# Nanobody design against a thioesterase family protein

An arginine on one of the target's loops stood out at this site, ringed in the starting model by nanobody residues from CDR1, CDR3 and the framework. Beside it lay a second arginine, several strand residues and a helical stretch. The target was a thioesterase family protein from Vulcanimicrobiota bacterium, and the binder was a 120-residue nanobody (VHH).

Target sequence: MHQLKTGLTSSHTYTASDEMLADRFGNPGVPVLATPHLVDLAESECVRCVQPYLGEGESTVGIRLDVRHLAATPMGMRFTMRATLREIDRRRLVFDIEARDDVDLIFTGTHERFIVETQPFLAKTREKGERAAST

Starting nanobody: DVQLVESGGGLVQAGGSLGLSCAASGTIFSSNLMGWYRQAPGKQREMVATSLSESYTQYADSAKGRFTISRDNAKNTVYLQMNSLKPEDTAVYYCNYDGRVYPGETDDYWGQGTQVTVSS

This is the structural model for those sequences.
Amino acid sequence: MHQLKTGLTSSHTYTASDEMLADRFGNPGVPVLATPHLVDLAESECVRCVQPYLGEGESTVGIRLDVRHLAATPMGMRFTMRATLREIDRRRLVFDIEARDDVDLIFTGTHERFIVETQPFLAKTREKGERAAST
Amino acid sequence: DVQLVESGGGLVQAGGSLGLSCAASGTIFSSNLMGWYRQAPGKQREMVATSLSESYTQYADSAKGRFTISRDNAKNTVYLQMNSLKPEDTAVYYCNYDGRVYPGETDDYWGQGTQVTVSS
């Protein structure tokens, strides 16, 4: 069994593409790498960071983001998202998030995730949906 | 509600061994994390070992190689076998039961603690 440990890191490099730009997310006239896309990639990086250390049927769900988007990245420029596991408190995991493009630190903050067993989590969520549909 | 019954604390000499157990009863959910935390005088409470399933266990660095957590899920009981005990292992040991399915729930319970004292 691999054990989770603070200091685990994961990173991935992307090229800012047309579908990632802020004007595709309802922010007209701002064709630069969008904040919501960086948030999405930050969450994905945190999942990738810890999933190999979890058992089958275990996953994480996001519970908090506290981030700042510090500089714009143009279409075609590369950027790297990095996640570092900073704290483990029972099922609560705290990550430091950082992204840099070729020039600047563009994104920084923290993300918190919660370890769940997927079947009970999904069953409870399905029951909620069934209850709402029957009213 | 969940009730936790801790046992196994006491006084041992350095190099000795001690086994702790914690049984959870009441409204038990199939998805739960159980484990052991400790608090020495003047220090913050720290994790010792936790277990969600056979595939996810965590140990503090100070516990690795000396302590073993195990579970009997049929009895909703978690055990901590402590070997090669050192005076710095002296603390109150607390059992934790975390039955939360969603992170916003309140099914997170702590025992009253059991004293472990390791003499030099």

All structures and binding effects here were model predictions, and experiments might show otherwise. Each candidate was made by mutating the best design so far, the incumbent, and was compared with it. Numbering ran sequentially along each chain, without an antibody scheme.

## 1. V101->I

The binder's V101, in CDR3, rested against the target's helical residues F121 and K124. Following V101->I, the complex showed improved predicted binding, and the candidate became the incumbent. Isoleucine kept both contacts and also reached the target's P120. Its extra carbon probably covered more of this nonpolar patch while preserving valine's branched shape.

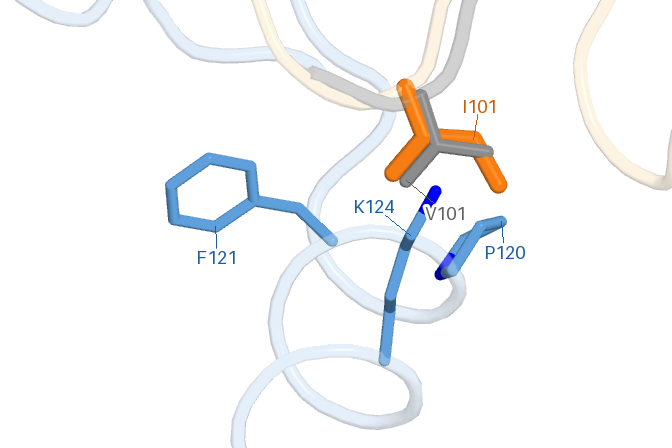
V101->I beside target P120, F121 and K124, with the old side chain gray, the new one orange and target residues blue. Here and below, any dashes link polar atoms that lie close in one sampled model; a bond that most other predictions lack is treated as absent in the text.

## 2. R100->Y

The binder's R100, in CDR3, lay against target F114, close to the like charge of target R90. Against the incumbent, the R100->Y candidate's predicted binding was judged far worse. Tyrosine touched target R91 and F114, but CDR1 rearranged: S31 lost target E117 and P120, and L33 lost R91. Arginine may have supported the neighbouring loop in a way that outweighed any repulsion.

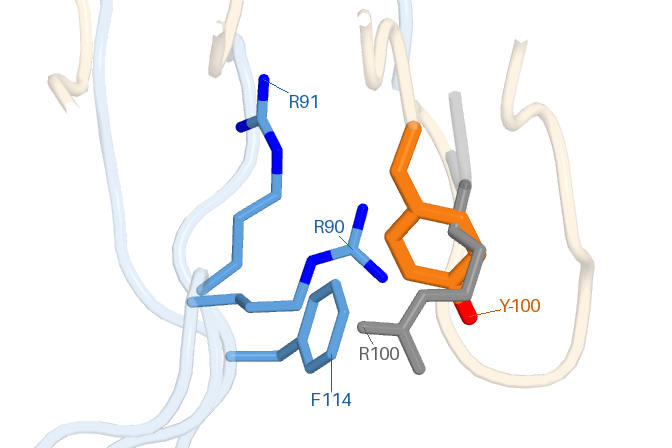
R100->Y with target R90, R91 and F114.

## 3. P103->T and D108->E

In the binder's CDR3, P103 sat on target I63 and F114, while D108 formed a salt bridge with target R90. With P103->T and D108->E, predicted affinity fell sharply, and the pair was dropped. No reliable bound arrangement emerged. Losing proline's rigidity or lengthening the acid could have been responsible, but the two effects could not be separated.

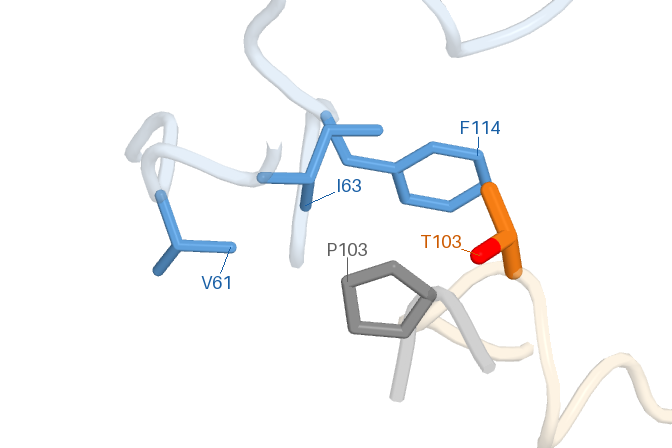
P103->T with target V61, I63 and F114.

## 4. S30->G and S31->P

In the binder's CDR1, S30 only grazed target E117 and P120, whereas S31 touched both and hydrogen-bonded to target R91 and E117. If S30->G and S31->P were made, the model suggested, binding would be compromised. Glycine made no lasting contact, and proline still touched E117 and P120 but formed neither hydrogen bond. In CDR2, S53 lost its bond to target E58 and Y56 left target I115. The missing hydroxyl at 31 was a plausible cause, though altered loop flexibility could also have contributed.

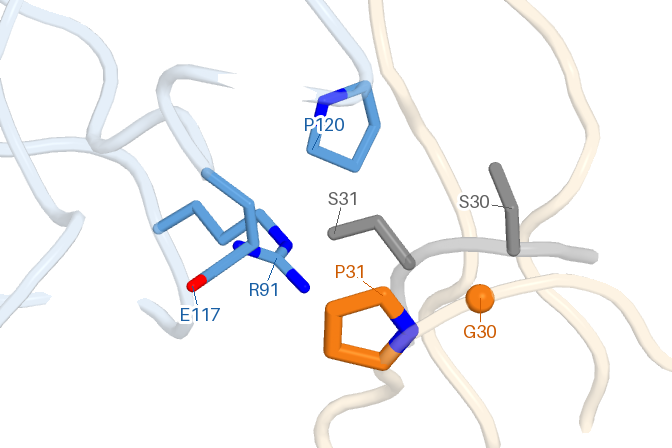
S30->G and S31->P with target R91, E117 and P120.

## 5. I101->W and D108->F

The binder's I101 covered target P120, F121 and K124, and its D108 paired with target R90. Together, I101->W and D108->F were a large predicted loss for binding. The model could not place this candidate with confidence. Tryptophan may have crowded the helix, and phenylalanine could not supply a negative charge, but neither was tested alone.

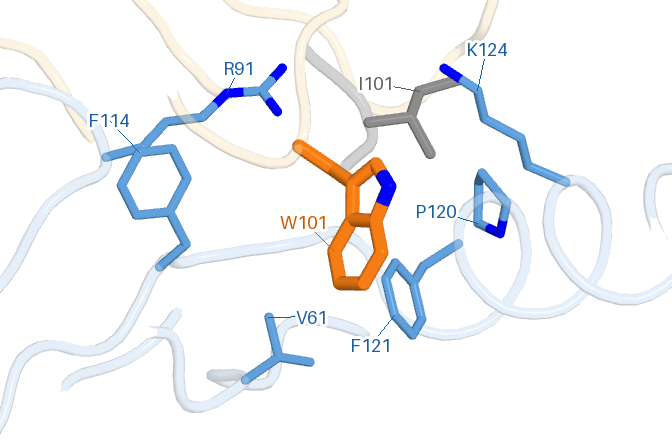
I101->W with target V61, R91, F114, P120, F121 and K124.

## 6. S53->I

The binder's S53, in CDR2, donated a hydrogen bond to target E58. In this binder, S53->I reduced predicted binding. Isoleucine merely brushed E58, while the binder's S31 and L52 stopped packing against target E117, and S31 also left P120. A bulky hydrocarbon probably suited the carboxylate less well than a small hydroxyl did.

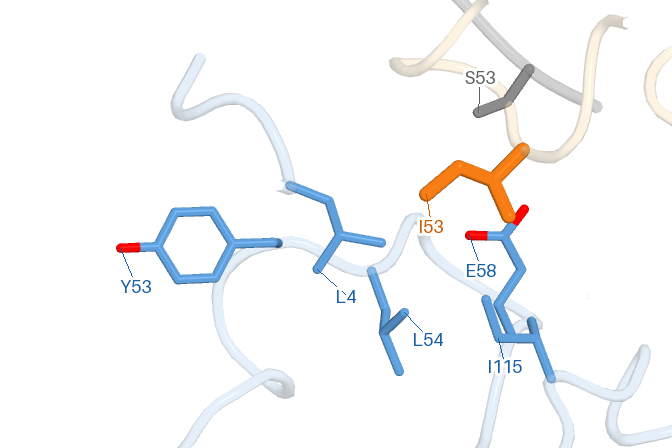
S53->I with target L4, Y53, L54, E58 and I115, the old binder laid onto the new pose.

## 7. P103->I

This candidate changed only the binder's P103, the CDR3 residue lying on target I63 and F114. Following P103->I, the complex showed severely impaired predicted binding. No dependable docking position was found. Being nonpolar was apparently not enough here, and proline's compact ring or its restraint on the backbone probably mattered.

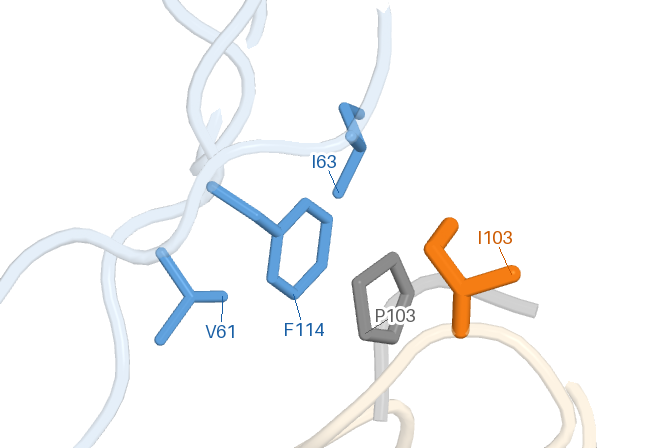
P103->I with target V61, I63 and F114.

## 8. F29->Y and R100->P

The binder's F29, in CDR1, had no consistent target contact, while its R100 lay on target F114 near R90. The candidate carrying F29->Y and R100->P was judged far worse than the incumbent in predicted binding. Tyrosine reached target P120, and proline touched R91 instead of F114. CDR1 shifted much as in candidate 2, with S30 taking over the bond to target E117 from S31. That resemblance pointed toward the loss of arginine, although F29->Y could not be excluded.

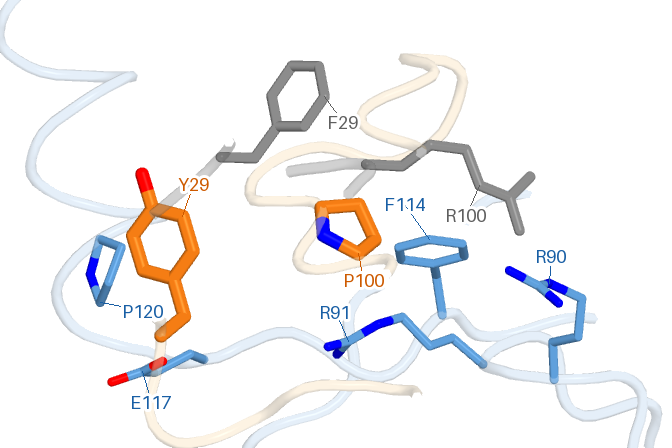
F29->Y and R100->P with target R90, R91, F114, E117 and P120.

## 9. D98->F

The binder's D98, in CDR3, held target R91 through a salt bridge, a backbone hydrogen bond and close packing. With D98->F, predicted affinity went steeply down. The model no longer settled on a credible complex. A large uncharged ring could not replace the ion pair and may also have obstructed the arginine.

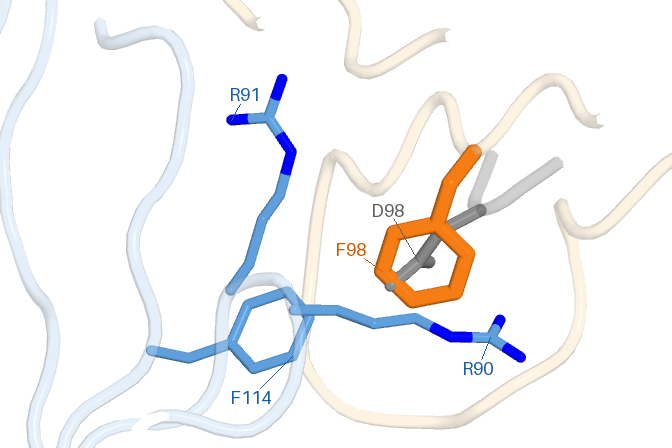
D98->F with target R90, R91 and F114.

## 10. N32->L

The binder's N32, in CDR1, made only glancing contact with target R91 and E117. Had N32->L been adopted, binding would probably have been weakened, according to the prediction. Leucine found no stable partner, and neighbouring S31 lost its bond to target R91 and its contact with P120. CDR2 shifted too, L52 trading target E117 for I115. Asparagine may have mattered mainly by shaping CDR1.

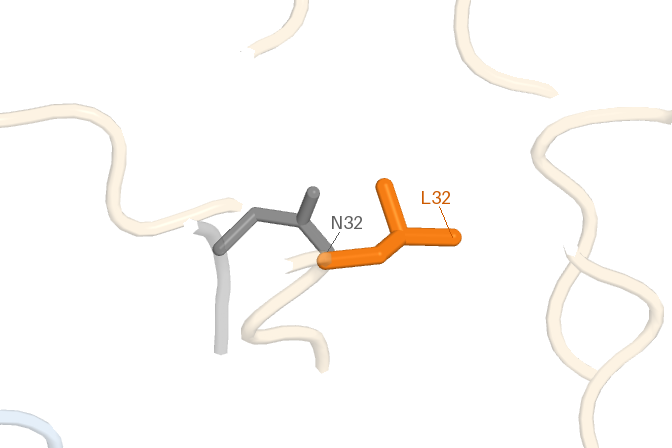
N32->L, with the old binder laid onto the new pose and no target residue close enough to draw.

## 11. Y56->W

The binder's Y56, in CDR2, lay across target L4, L54 and I115. Y56->W was a predicted loss for binding. Tryptophan kept L54 and hydrogen-bonded to the backbone of target Y53, but no longer touched L4 or I115. The larger ring may have fitted awkwardly, although the contacts alone did not settle the cause.

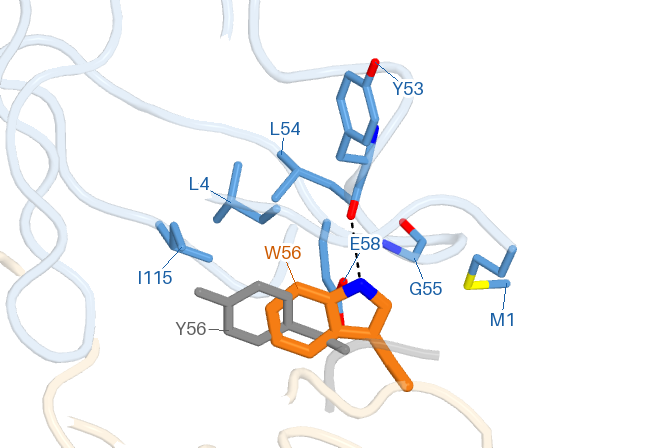
Y56->W with target residues including L4, Y53, L54, E58 and I115.

## 12. L33->R and I101->M

The binder's L33, in CDR1, leaned on target R90 and R91, and its I101 on target P120, F121 and K124. In this binder, L33->R with I101->M greatly reduced predicted binding. The position of the bound nanobody became uncertain. A positive charge beside two arginines was a likely problem, but the more flexible methionine might have shared the blame.

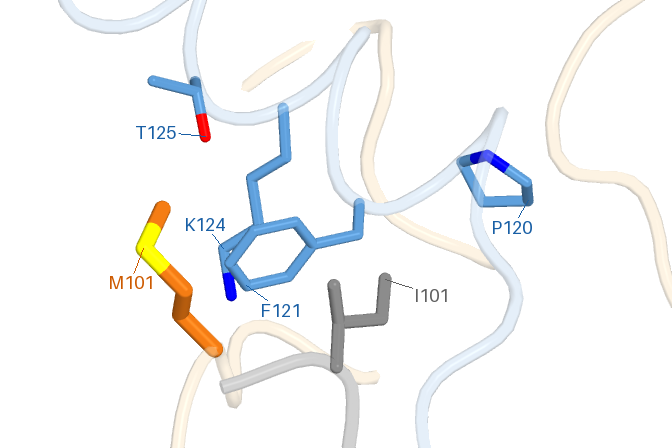
I101->M with target P120, F121, K124 and T125.

## 13. Y56->R

Here arginine replaced the binder's Y56, the ring resting on target L4, L54 and I115. Following Y56->R, the complex showed impaired predicted binding. Arginine formed a salt bridge with target E58, but the binder's S53 lost that same partner and bonded to target E117 instead. The binder's Q58 and D98 also lost packing against target Q3 and R91, respectively. The new ion pair seemed to come at the expense of existing interactions.

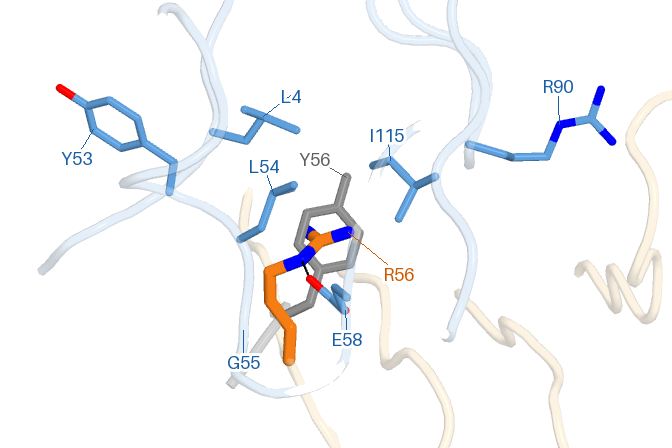
Y56->R with target residues including L4, L54, E58, R90 and I115.

## 14. Y56->T and T57->L

In the binder's CDR2, Y56 contacted target L4, L54 and I115, while T57 barely reached target Q3. The candidate with Y56->T and T57->L was judged better in predicted binding, and it became the incumbent.

Threonine gave up the ring's contacts but touched and hydrogen-bonded to target E58, without displacing the binder's S53. Leucine remained only marginally in contact with Q3. Elsewhere, the binder's D108 gained packing on target R90, and its Q58 lost packing on Q3. A second small hydroxyl at E58 was an appealing explanation, but neither mutation was tested alone.

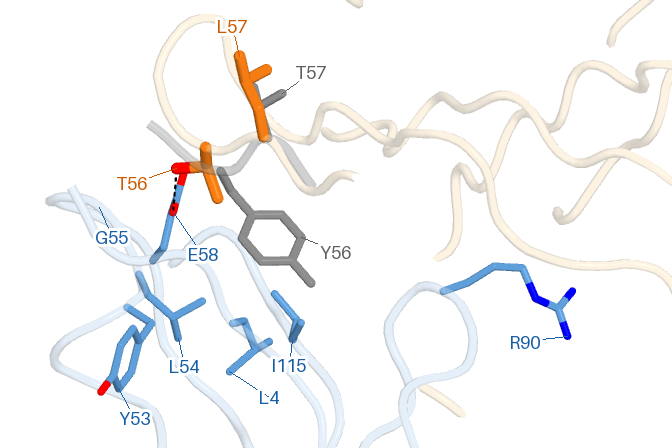
Y56->T and T57->L with target residues including L4, L54, E58, R90 and I115.

## 15. I101->V

This mutation restored the original valine in place of the binder's I101, which touched target P120, F121 and K124. With I101->V, predicted affinity went down, so isoleucine stayed. Valine kept F121 and K124 but lost P120, and the binder's Q58 regained packing on target Q3. The result mirrored candidate 1 and supported the idea that reaching P120 mattered.

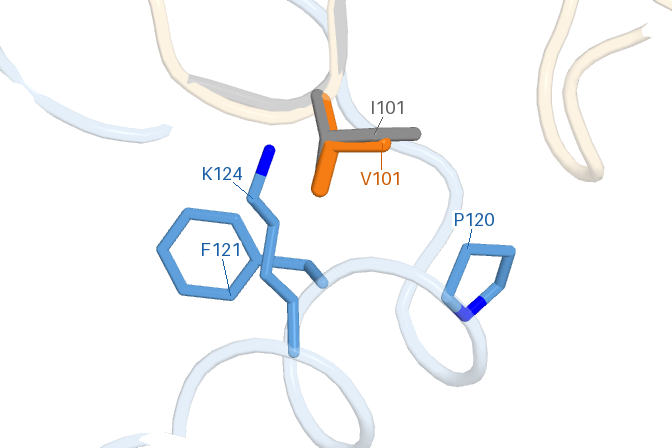
I101->V with target P120, F121 and K124.

## 16. R100->S

The binder's R100 lay on target F114, near R90, and made a backbone hydrogen bond with target R91. If R100->S were made, binding would be expected to suffer badly. Serine kept the backbone bond but lost F114, and the binder's distant Q58 and Y59 lost their hydrogen bonds to target L4 and Q3. Every replacement at 100 had disturbed other parts of the interface, suggesting that arginine helped set the nanobody's overall placement.

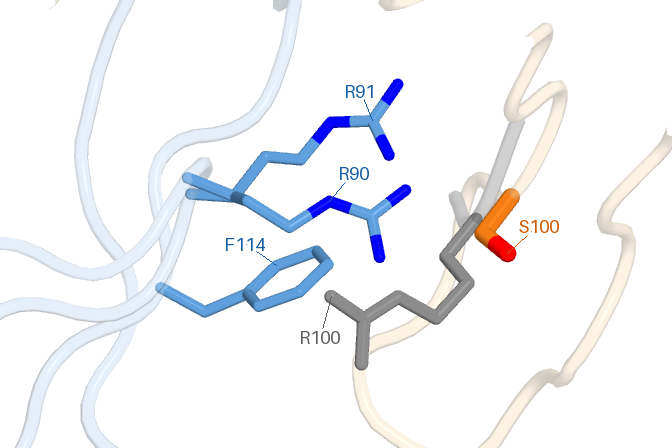
R100->S with target R90, R91 and F114.

## 17. L52->I and P103->A

The binder's L52, in CDR2, sat against target E58 and E117, and its P103 against target I63 and F114. L52->I with P103->A was a large predicted loss for binding. Isoleucine contacted target I115 instead, while alanine kept both of proline's partners. The binder's T56 gained a bond to the backbone of target G55, and its Q58 lost the one to L4. Different branching at 52 or a looser CDR3 could each have explained the decline.

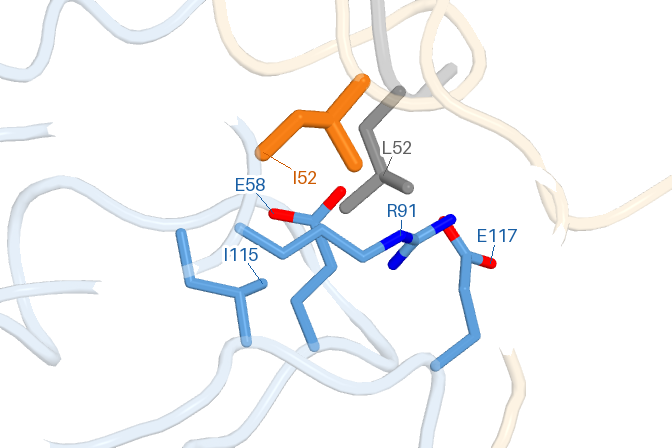
L52->I with target E58, R91, I115 and E117.

## The final design and what the target wanted

The best design was candidate 14, carrying V101->I, Y56->T and T57->L. Its predicted binding was far better than that of the start, and its interface was modelled with confidence.

Final nanobody: DVQLVESGGGLVQAGGSLGLSCAASGTIFSSNLMGWYRQAPGKQREMVATSLSESTLQYADSAKGRFTISRDNAKNTVYLQMNSLKPEDTAVYYCNYDGRIYPGETDDYWGQGTQVTVSS

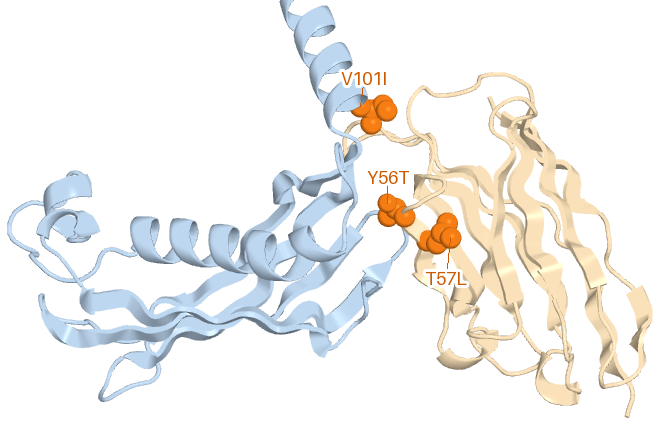
The whole final complex, with the target pale blue, the binder pale orange and side chains that differ from the start as orange spheres.

Around target R90 and R91, the predictions favored acidic binder residues, D108 and D98 respectively, with nonpolar packing from L33 and W110. Only D98 among these was mutated alone. On the target's helix, they favored a medium, branched hydrocarbon at binder position 101, long enough to reach P120. The binder's Y102 and E105 also engaged that helix but went untested. Against target F114, they favored keeping the binder's R100 and P103.

Target E58 and E117 were best served by small hydroxyl side chains: the binder's S53 and T56 at E58, and S31 at E117. The evidence for T56 and S31 came from paired mutations.

The predictions argued against bulky nonpolar residues at binder positions 32, 53 and 98, against tryptophan or arginine at 56, and against replacing P103. They also discouraged removing R100 merely because it sat near another positive charge. New contacts were a poor trade when they displaced established ones.